# Varying an antibody against a MerR-type domain

Our target was an HTH merR-type domain-containing protein from Chloroflexota.

Target sequence: MPENSDGAWYIISVAAQRAEVHEQTLRHYERLGLIAPARKGNSPHSPRLYSDNDIERVIHIRSLMRDLGVNLAGVEAILHMKDRMERMQEELEQEMISLREQHASETRRLKDIIERLQRGSLS

Starting antibody Fv, numbered sequentially along each chain: VH: QVQLVQSGAEVKKPGASVKVSCKASGYTISDYVLNWMRQAPGQGLEWMGWIYGGLGRTTYADKFQGRVTFTLDTSISTAYMELSRLRSDDTAVYYCARADEPDYDYLAYWGQGTLVTVSS VL: DVVMTQSPLSLPVTLGQPASISCRSSQSLEEDDGPPYLHWYLQKPGQSPQLLIYLASKRASGVPDRFSGSGSGTDFTLKISRVEAEDVGVYYCMQTFGTPDTFGQGTKLEIK

Predicted structure:
């Protein structure tokens, strides 16, 4: 489901220009599994189309290599660690939501008990 | 300056395995895709697949899937191609080759070739 | 698989004359406006192949300018403007657009 980039597709020359790499770099990254461009037609032999997400991923990889002085192996390790951290953050968020719901339910229960006790003592 | 030096010729019986080495000098072997090809006597070139050591990735042509394994030993700058369950039609000169730039897929530097003869 | 078909398979040429080798692919070797992923190699007798032309038209380092490549889509041509004795060997086209990479059958160039 290409909901984030379905309106903006780029041919290889434009994608390469926007990512500031050679077209061969885009092909290289695809062969290595670092990006997965779409196809223009229904055939696996159809010309490639690159999304904004594909281009941004290439730019990100190149900036990590440049800024941190790492090779592609180092970039892959960094990206795997980032993916793992994001999953951990999502799990923590779900635990916090569950805990807040639990806390709210308990607070409501205690509040009801207090009100009943207060009514009983007034009455 | 860039050199790919392959192991010597081998004679094998059907059913055996062969492991051809390709020693790289003048560059860091894991930074480039290294391709393997073969050429049967009097025949054309056939691509077998490639290995990229930097990410531990390999691709094998379907014809060789299940029989061929590419490995890399970066400590001695050497790549290996192992072909198992040899048949007489595996008799060929085997080549390793790479591009002159990391991102390119044409074959600028070639090893000298390794003749593997499979005979009963 | 992309099938590469070379013609002729045997090419006898008189020394000093031009030669032309054709390579046809079973599908386009290029993106919409990218370069064709078609490369040419020469294998001289007893030697490993050597790169002549990459991306259809670009000469590899050290290759004489009498070698030229052209073509697009599915039809490609290697030309030698004046054949010399050292040009004897088998010429292969190779595509790297689709996996698996594939070679043509080869064209054996001989001096007649």
């Amino acid at each position: 489901m290409p909901e984030n980039s379905d309106g903006a597709w780029y041919i290889i020359s434009v994608a390469a220009q926007r990512a500031e790499v050679h077209e061969q770099t885009l092909r290289h990254y695809e062969r290595l599994g670092l990006i997965a461009p779409a196809r223009k037609g229904n055939s696996p032999h159809s010309p490639r189309l690159y999304s904004d997400n594909d281009i941004e991923r290439v730019i990100h990889i190149r900036s990590l290599m440049r800024d941190l002085g790492v090779n592609l192996a180092g970039v892959e390790a960094i990206l795997h660690m980032k993916d793992r951290m994001e999953r951990m953050q999502e799990e923590l968020e779900q635990e916090m939501i569950s805990l807040r719901e639990q806390h709210a339910s308990e607070t409501r229960r205690l509040k009801d008990i207090i009100e009943r006790l207060q009514r009983g003592s007034l009455s | 300056q860039v050199q790919l030096v392959q192991s010597g010729a081998e004679v094998k019986k059907p059913g055996a395995s062969v492991k051809v080495s390709c020693k790289a000098s003048g560059y860091t072997i894991s930074d480039y895709v290294l391709n393997w090809m073969r050429q049967a006597p009097g025949q054309g070139l056939e691509w077998m697949g490639w290995i990229y050591g930097g990410l531990g990735r390999t691709t094998y042509a379907d014809k060789f899937q299940g029989r061929v394994t590419f490995t890399l030993d970066t400590s001695i700058s050497t790549a290996y191609m192992e072909l198992s369950r040899l048949r007489s039609d595996d008799t060929a000169v085997y080549y390793c080759a790479r591009a002159d730039e990391p991102d390119y897929d044409y074959l600028a530097y070639w090893g000298q070739g390794t003749l593997v003869t499979v005979s009963s | 698989d992309v099938v590469m078909t070379q013609s002729p398979l045997s090419l006898p040429v008189t020394l000093g004359q031009p030669a032309s080798i054709s390579c046809r692919s079973s599908q386009s070797l290029e993106e919409d406006d990218g370069p064709p992923y078609l490369h040419w190699y020469l294998q001289k007798p007893g030697q490993s192949p050597q790169l002549l032309i990459y991306l259809a038209s670009k000469r590899a380092s050290g290759v004489p300018d009498r070698f030229s490549g052209s073509g697009s889509g599915t039809d490609f041509t290697l030309k030698i403007s004046r054949v010399e004795a050292e040009d004897v060997g088998v010429y292969y086209c190779m595509q790297t657009f689709g996996t698996p990479d594939t070679f043509g059958q080869g064209t054996k160039l001989e001096i007649k």

All structures and binding effects here are model predictions, so experiments might tell a different story.

## Trial 1

We began with light-chain D32Y and G98N. Asp32 touched target Ile11 and formed a salt bridge with Lys40, while Gly98 had no lasting contact. The predictions suggested a more potent binder, and both mutations were kept.

Tyr32 gave up the salt bridge but covered target Ile11, Pro47 and Leu49, a nonpolar patch that probably suited a ring. Asn98 hydrogen-bonded to target Arg39 and the Pro44 backbone, so either mutation could have helped.

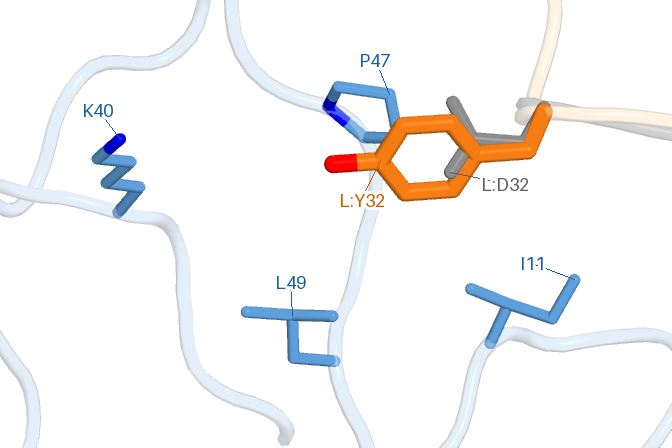
Light-chain D32Y, old side chain gray and new orange, with target Ile11, Lys40, Pro47 and Leu49 in blue. Throughout, dashed lines are the polar contacts of just the one model drawn; only those that persist from model to model count as bonds in the text.

## Trial 2

Next came heavy-chain V33L and D103S. Val33 grazed target His28 and Leu32; Asp103 touched target Gln24 and His28 and hydrogen-bonded to Thr25. In this binder, the pair boosted predicted binding and was carried forward.

Leu33 reached target Arg31. Ser103 lost target Thr25 but retained a backbone hydrogen bond with Arg31. Better packing, or less cost from burying a charge, might explain the gain.

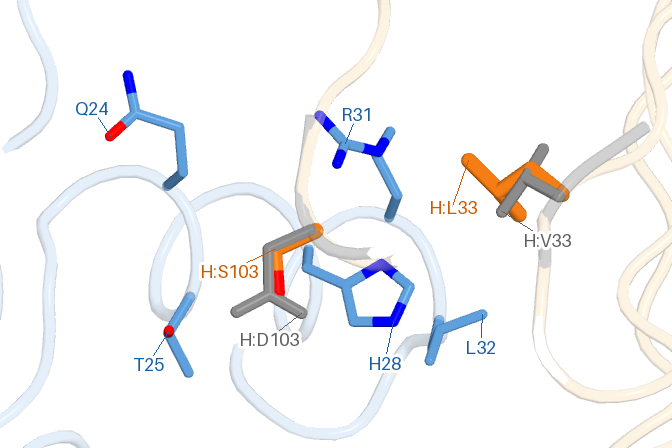
Heavy-chain V33L and D103S with target Gln24, Thr25, His28, Arg31 and Leu32.

## Trial 3

Light-chain Q27N and E30V changed a glutamine resting on target His45 and a glutamate skimming target Pro47. With these in place, the binder was predicted to bind about as before, and neither was kept.

Asn27 added a hydrogen bond to target His45, while Val30 remained peripheral. Perhaps that bond merely replaced one with water.

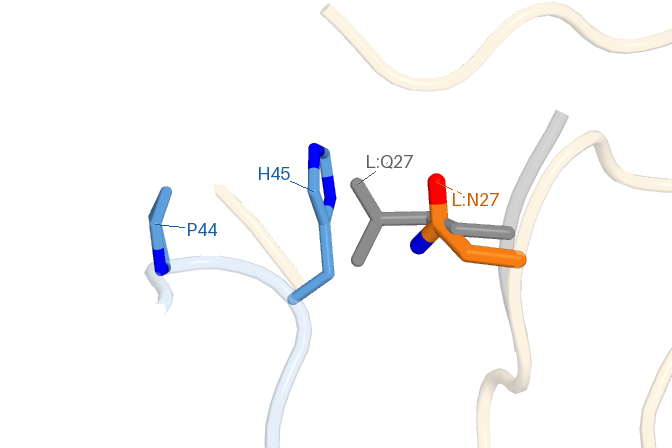
Light-chain Q27N with target Pro44 and His45.

## Trial 4

Light-chain Q27Y replaced that same glutamine, and light-chain P35T replaced a proline brushing target Glu23. Judged against the best design so far, the modelled hold was firmer, and both stayed.

Tyr27 lay against target His45, Thr35 hydrogen-bonded to target Glu23, and light-chain Phe97 settled onto target Ser46 and Pro47. The ring and the new hydroxyl were both plausible contributors.

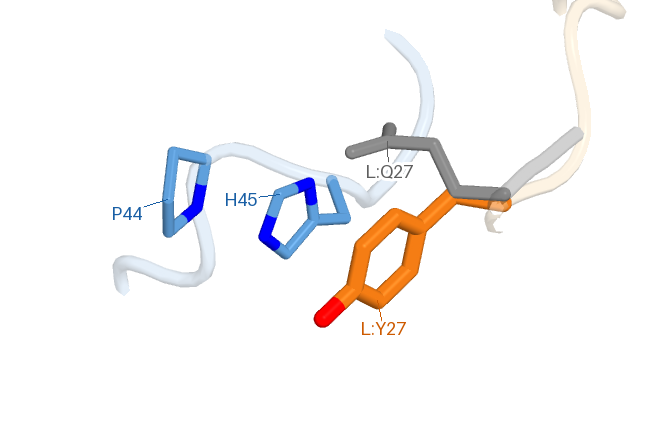
Light-chain Q27Y beside target Pro44 and His45.

## Trial 5

What about heavy-chain L33P and Y52N? Leu33 had leaned on target Arg31, and Tyr52 on target Leu32. The pair made the computed interaction weaker and was dropped.

Pro33 touched target His28 instead. Asn52 still met target Leu32, but heavy-chain Leu55 no longer did. The smaller side chains may have covered this helix less well, or proline may have strained its loop.

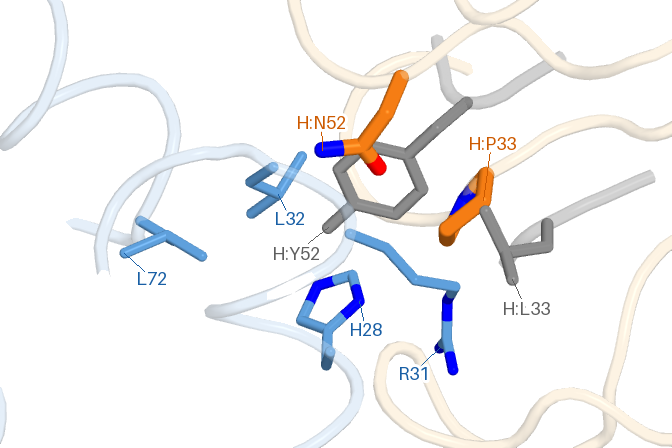
Heavy-chain L33P and Y52N with target His28, Arg31, Leu32 and Leu72.

## Trial 6

Heavy-chain L33Y altered the contact with target Arg31, and light-chain Y32R the contact with the target's Ile11 patch. The predictions pointed to a less potent binder than the best design so far, which stood.

Tyr33 hydrogen-bonded to target His28 and Arg31, but heavy-chain Trp50 lost target Leu32, and light-chain Arg32 scarcely reached Ile11. Lost nonpolar packing probably outweighed the new bonds.

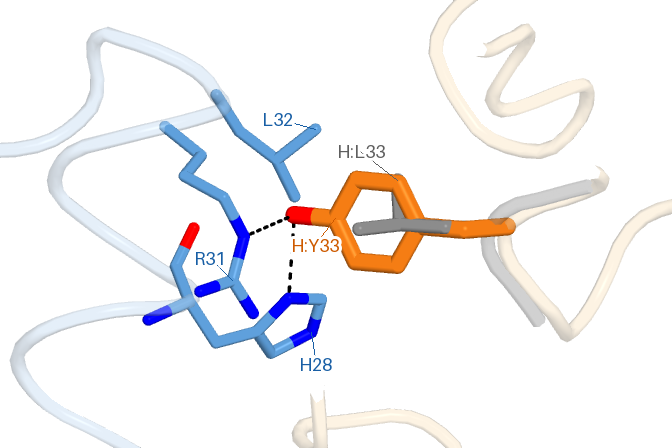
Heavy-chain L33Y with target His28, Arg31 and Leu32.

## Trial 7

Heavy-chain L33I and light-chain Y32F revisited those contacts with target Arg31 and the Ile11 patch. In this binder, they did not appreciably alter predicted binding and were set aside.

Ile33 shifted to target His28 and Leu32, while Phe32 covered the patch and reached target Lys40. The tyrosine hydroxyl therefore seemed dispensable.

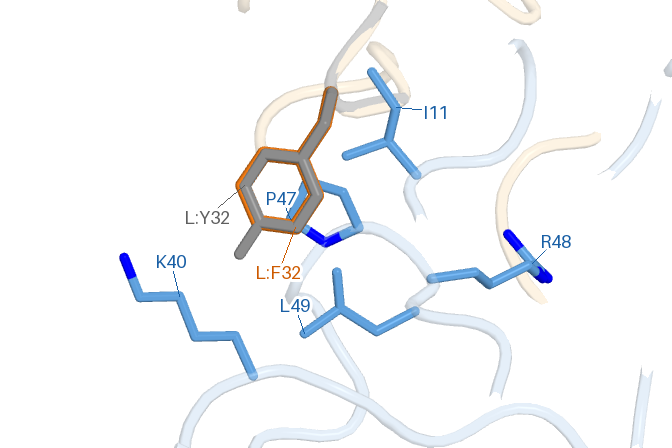
Light-chain Y32F with target Ile11, Lys40, Pro47 and Leu49.

## Trial 8

Heavy-chain Y52F and light-chain Y27K replaced tyrosines lying against target Leu32 and His45, respectively. Once they were introduced, the binder was expected to bind more loosely, so neither stayed.

Phe52 gained target Ala73 and Glu76, but heavy-chain Leu55 lost target Leu32 and Glu76. Lys27 still touched target His45. Either the disturbed packing or a poor match between lysine and histidine could have been responsible.

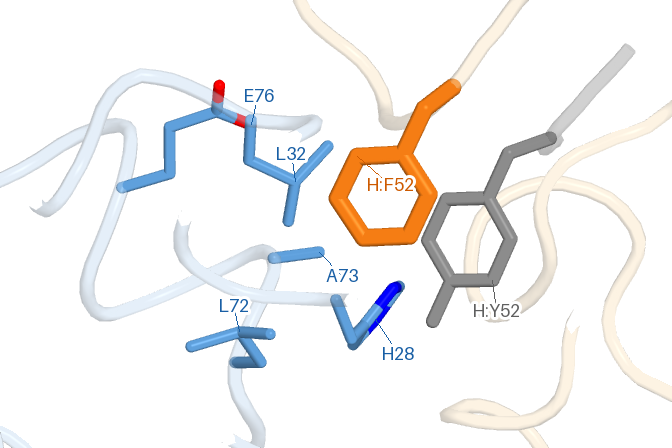
Heavy-chain Y52F with target Leu32, Ala73 and Glu76.

## Trial 9

Then came heavy-chain G54Y and light-chain T96V. Gly54 just brushed target Ala73, and Thr96 made a backbone hydrogen bond with target Arg27. Against the best design so far, the predicted hold was looser, and both were discarded.

Tyr54 met target Asn71 and Val96 kept the backbone bond, but heavy-chain Leu33 and Asp105 stopped packing against target Arg31. The cost may have been indirect.

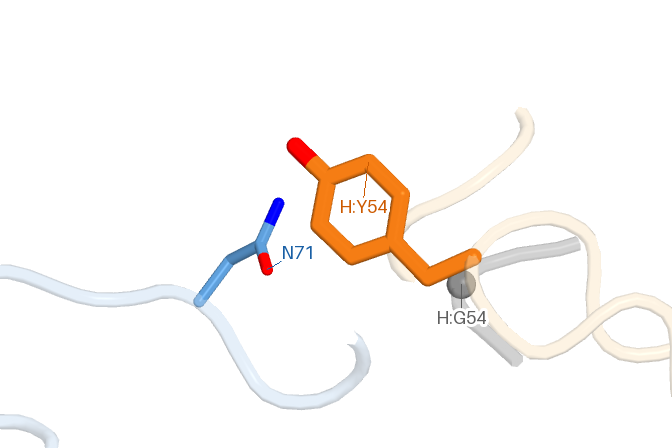
Heavy-chain G54Y with target Asn71.

## Trial 10

Heavy-chain R57K came with light-chain S28T. Arg57 paired with target Glu76 and hydrogen-bonded to the Leu32 backbone; Ser28 grazed target His45. The modelled interaction became neither clearly stronger nor weaker, and the pair was left behind.

Lys57 preserved both interactions, suggesting that either positive side chain could serve. Thr28 reached target Pro47, while light-chain Asn98 lost its bond to target Pro44.

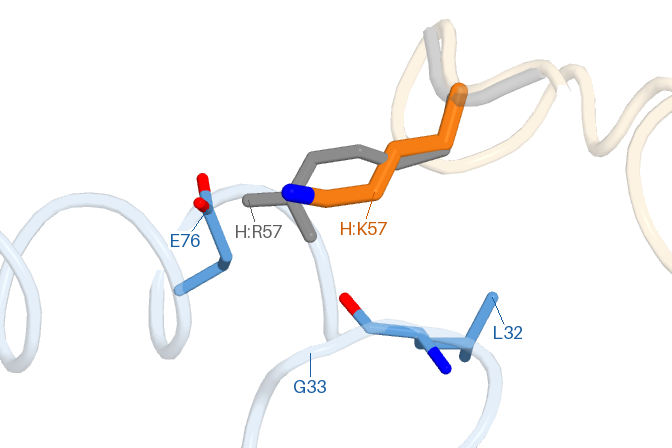
Heavy-chain R57K with target Leu32, Gly33 and Glu76.

## Trial 11

Light-chain E31H and F97Y followed. Glu31 held target Arg48 through a salt bridge and a bond to its backbone, and Phe97 rested on target Ser46 and Pro47. The predictions indicated a far less potent binder, and both were rejected.

His31 bonded to target Tyr50 instead of Arg48. Tyr97 kept its backbone bonds but lost its packing. Losing the charge pair was a likely cause, though it was never tested alone.

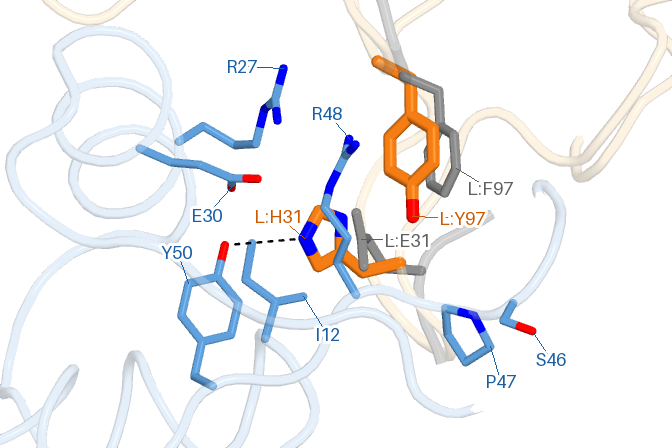
Light-chain E31H and F97Y with target Ser46, Pro47, Arg48 and Tyr50.

## Trial 12

Heavy-chain Y104Q and light-chain Y27T replaced rings touching target Gln24 and His45, respectively. In this binder, they left computed binding essentially unchanged and were not retained.

Gln104 only skimmed target Gln24 and Arg31, while Thr27 maintained contact with target His45. Apparently neither ring was essential.

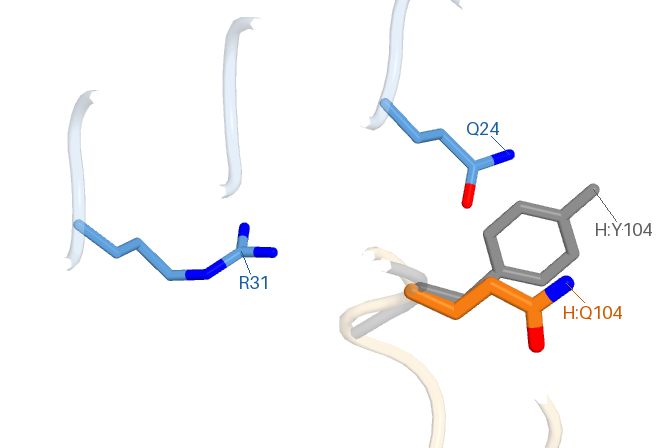
Heavy-chain Y104Q with target Gln24 and Arg31.

## Trial 13

Heavy-chain G54L changed the glycine near target Ala73, and light-chain Y32L the tyrosine on the target's Ile11 patch. With both installed, the binder was predicted to bind much as before, so the best design so far stood.

Leu54 met target Asn71 and Ala73. Light-chain Leu32 touched target Ile11, Lys40 and Pro47 but missed Leu49. Leucine may have been an adequate substitute, or the mutations may have offset each other.

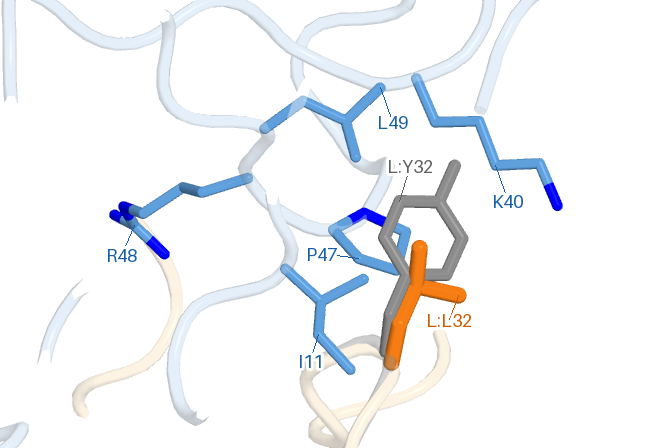
Light-chain Y32L with target Ile11, Lys40, Pro47 and Leu49.

## Trial 14

Heavy-chain L33W replaced the leucine against target Arg31, and light-chain S28H the serine at the edge of target His45. Judged against the best design so far, the modelled hold was far looser, and neither was kept.

His28 of the light chain remained peripheral. Trp33 contacted target His28, Arg31 and Leu32, but heavy-chain Trp50 and Asp105 lost packing there. Tyrosine had done likewise, suggesting that big rings crowded their neighbours.

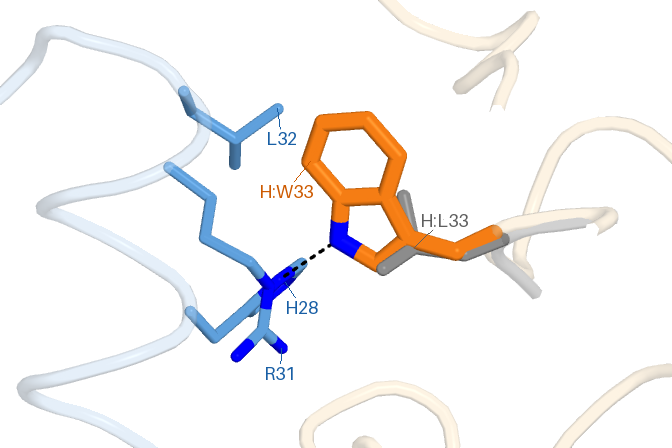
Heavy-chain L33W with target His28, Arg31 and Leu32.

## Trial 15

Light-chain Y27Q and Y32V exchanged the tyrosines on target His45 and the Ile11 patch. Together they made the predicted interaction much weaker and were dropped.

Gln27 hydrogen-bonded to target His45, Val32 missed target Leu49, and light-chain Phe97 lost target Pro47. Valine may have been too short, but the leucine variant had tolerated similar losses, so contacts did not explain the size of the fall.

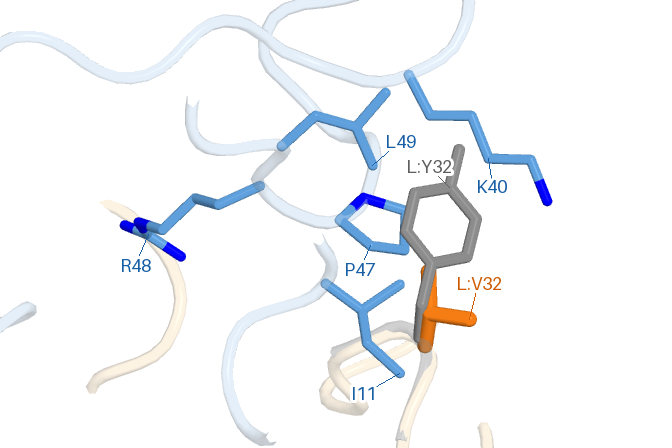
Light-chain Y32V with target Ile11, Pro47 and Leu49.

## Trial 16

Heavy-chain R57K returned with light-chain F97D. Arg57 had engaged target Glu76 and the Leu32 backbone, and Phe97 had lain against target Ser46 and Pro47. In this binder, the pair reduced predicted binding and was not adopted.

Asp97 traded that packing for salt bridges with target Arg27 and Arg48, while Lys57 lost the arginine's polar contacts. Since lysine had been tolerated earlier, the missing ring seemed the likelier cause.

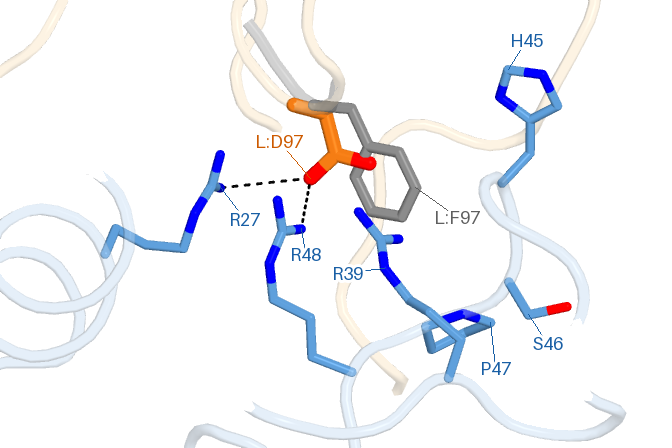
Light-chain F97D with target Arg27, Ser46, Pro47 and Arg48.

## What the predictions favored

The best design came from trial 4 and was predicted to bind far better than the start. It carried heavy-chain V33L and D103S with light-chain Q27Y, D32Y, P35T and G98N.

Final sequence: VH: QVQLVQSGAEVKKPGASVKVSCKASGYTISDYLLNWMRQAPGQGLEWMGWIYGGLGRTTYADKFQGRVTFTLDTSISTAYMELSRLRSDDTAVYYCARADEPSYDYLAYWGQGTLVTVSS VL: DVVMTQSPLSLPVTLGQPASISCRSSYSLEEYDGTPYLHWYLQKPGQSPQLLIYLASKRASGVPDRFSGSGSGTDFTLKISRVEAEDVGVYYCMQTFNTPDTFGQGTKLEIK

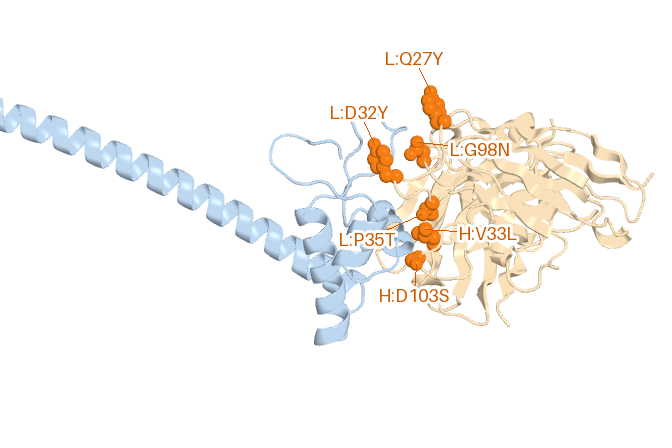
The final complex, target pale blue and binder pale orange, with side chains that differ from the start as orange spheres.

So what did this target want? Mutations came in pairs, so these lessons remained inferences. On the light chain, the predictions favored glutamate at 31 against target Arg48, a sizeable hydrophobic side chain at 32 over target Ile11 and Pro47, and phenylalanine at 97. Hydrogen-bonding side chains at 35 and 98 accompanied gains, and position 27 accepted tyrosine or threonine.

On the heavy chain, they favored leucine or isoleucine at 33, serine at 103, and a positive charge at 57 facing target Glu76, with the binder's Trp50, Tyr52 and Leu55 undisturbed around target Leu32.

They argued against proline or large rings at heavy-chain 33, charged or short side chains at light-chain 32, and giving up established packing for extra polar bonds.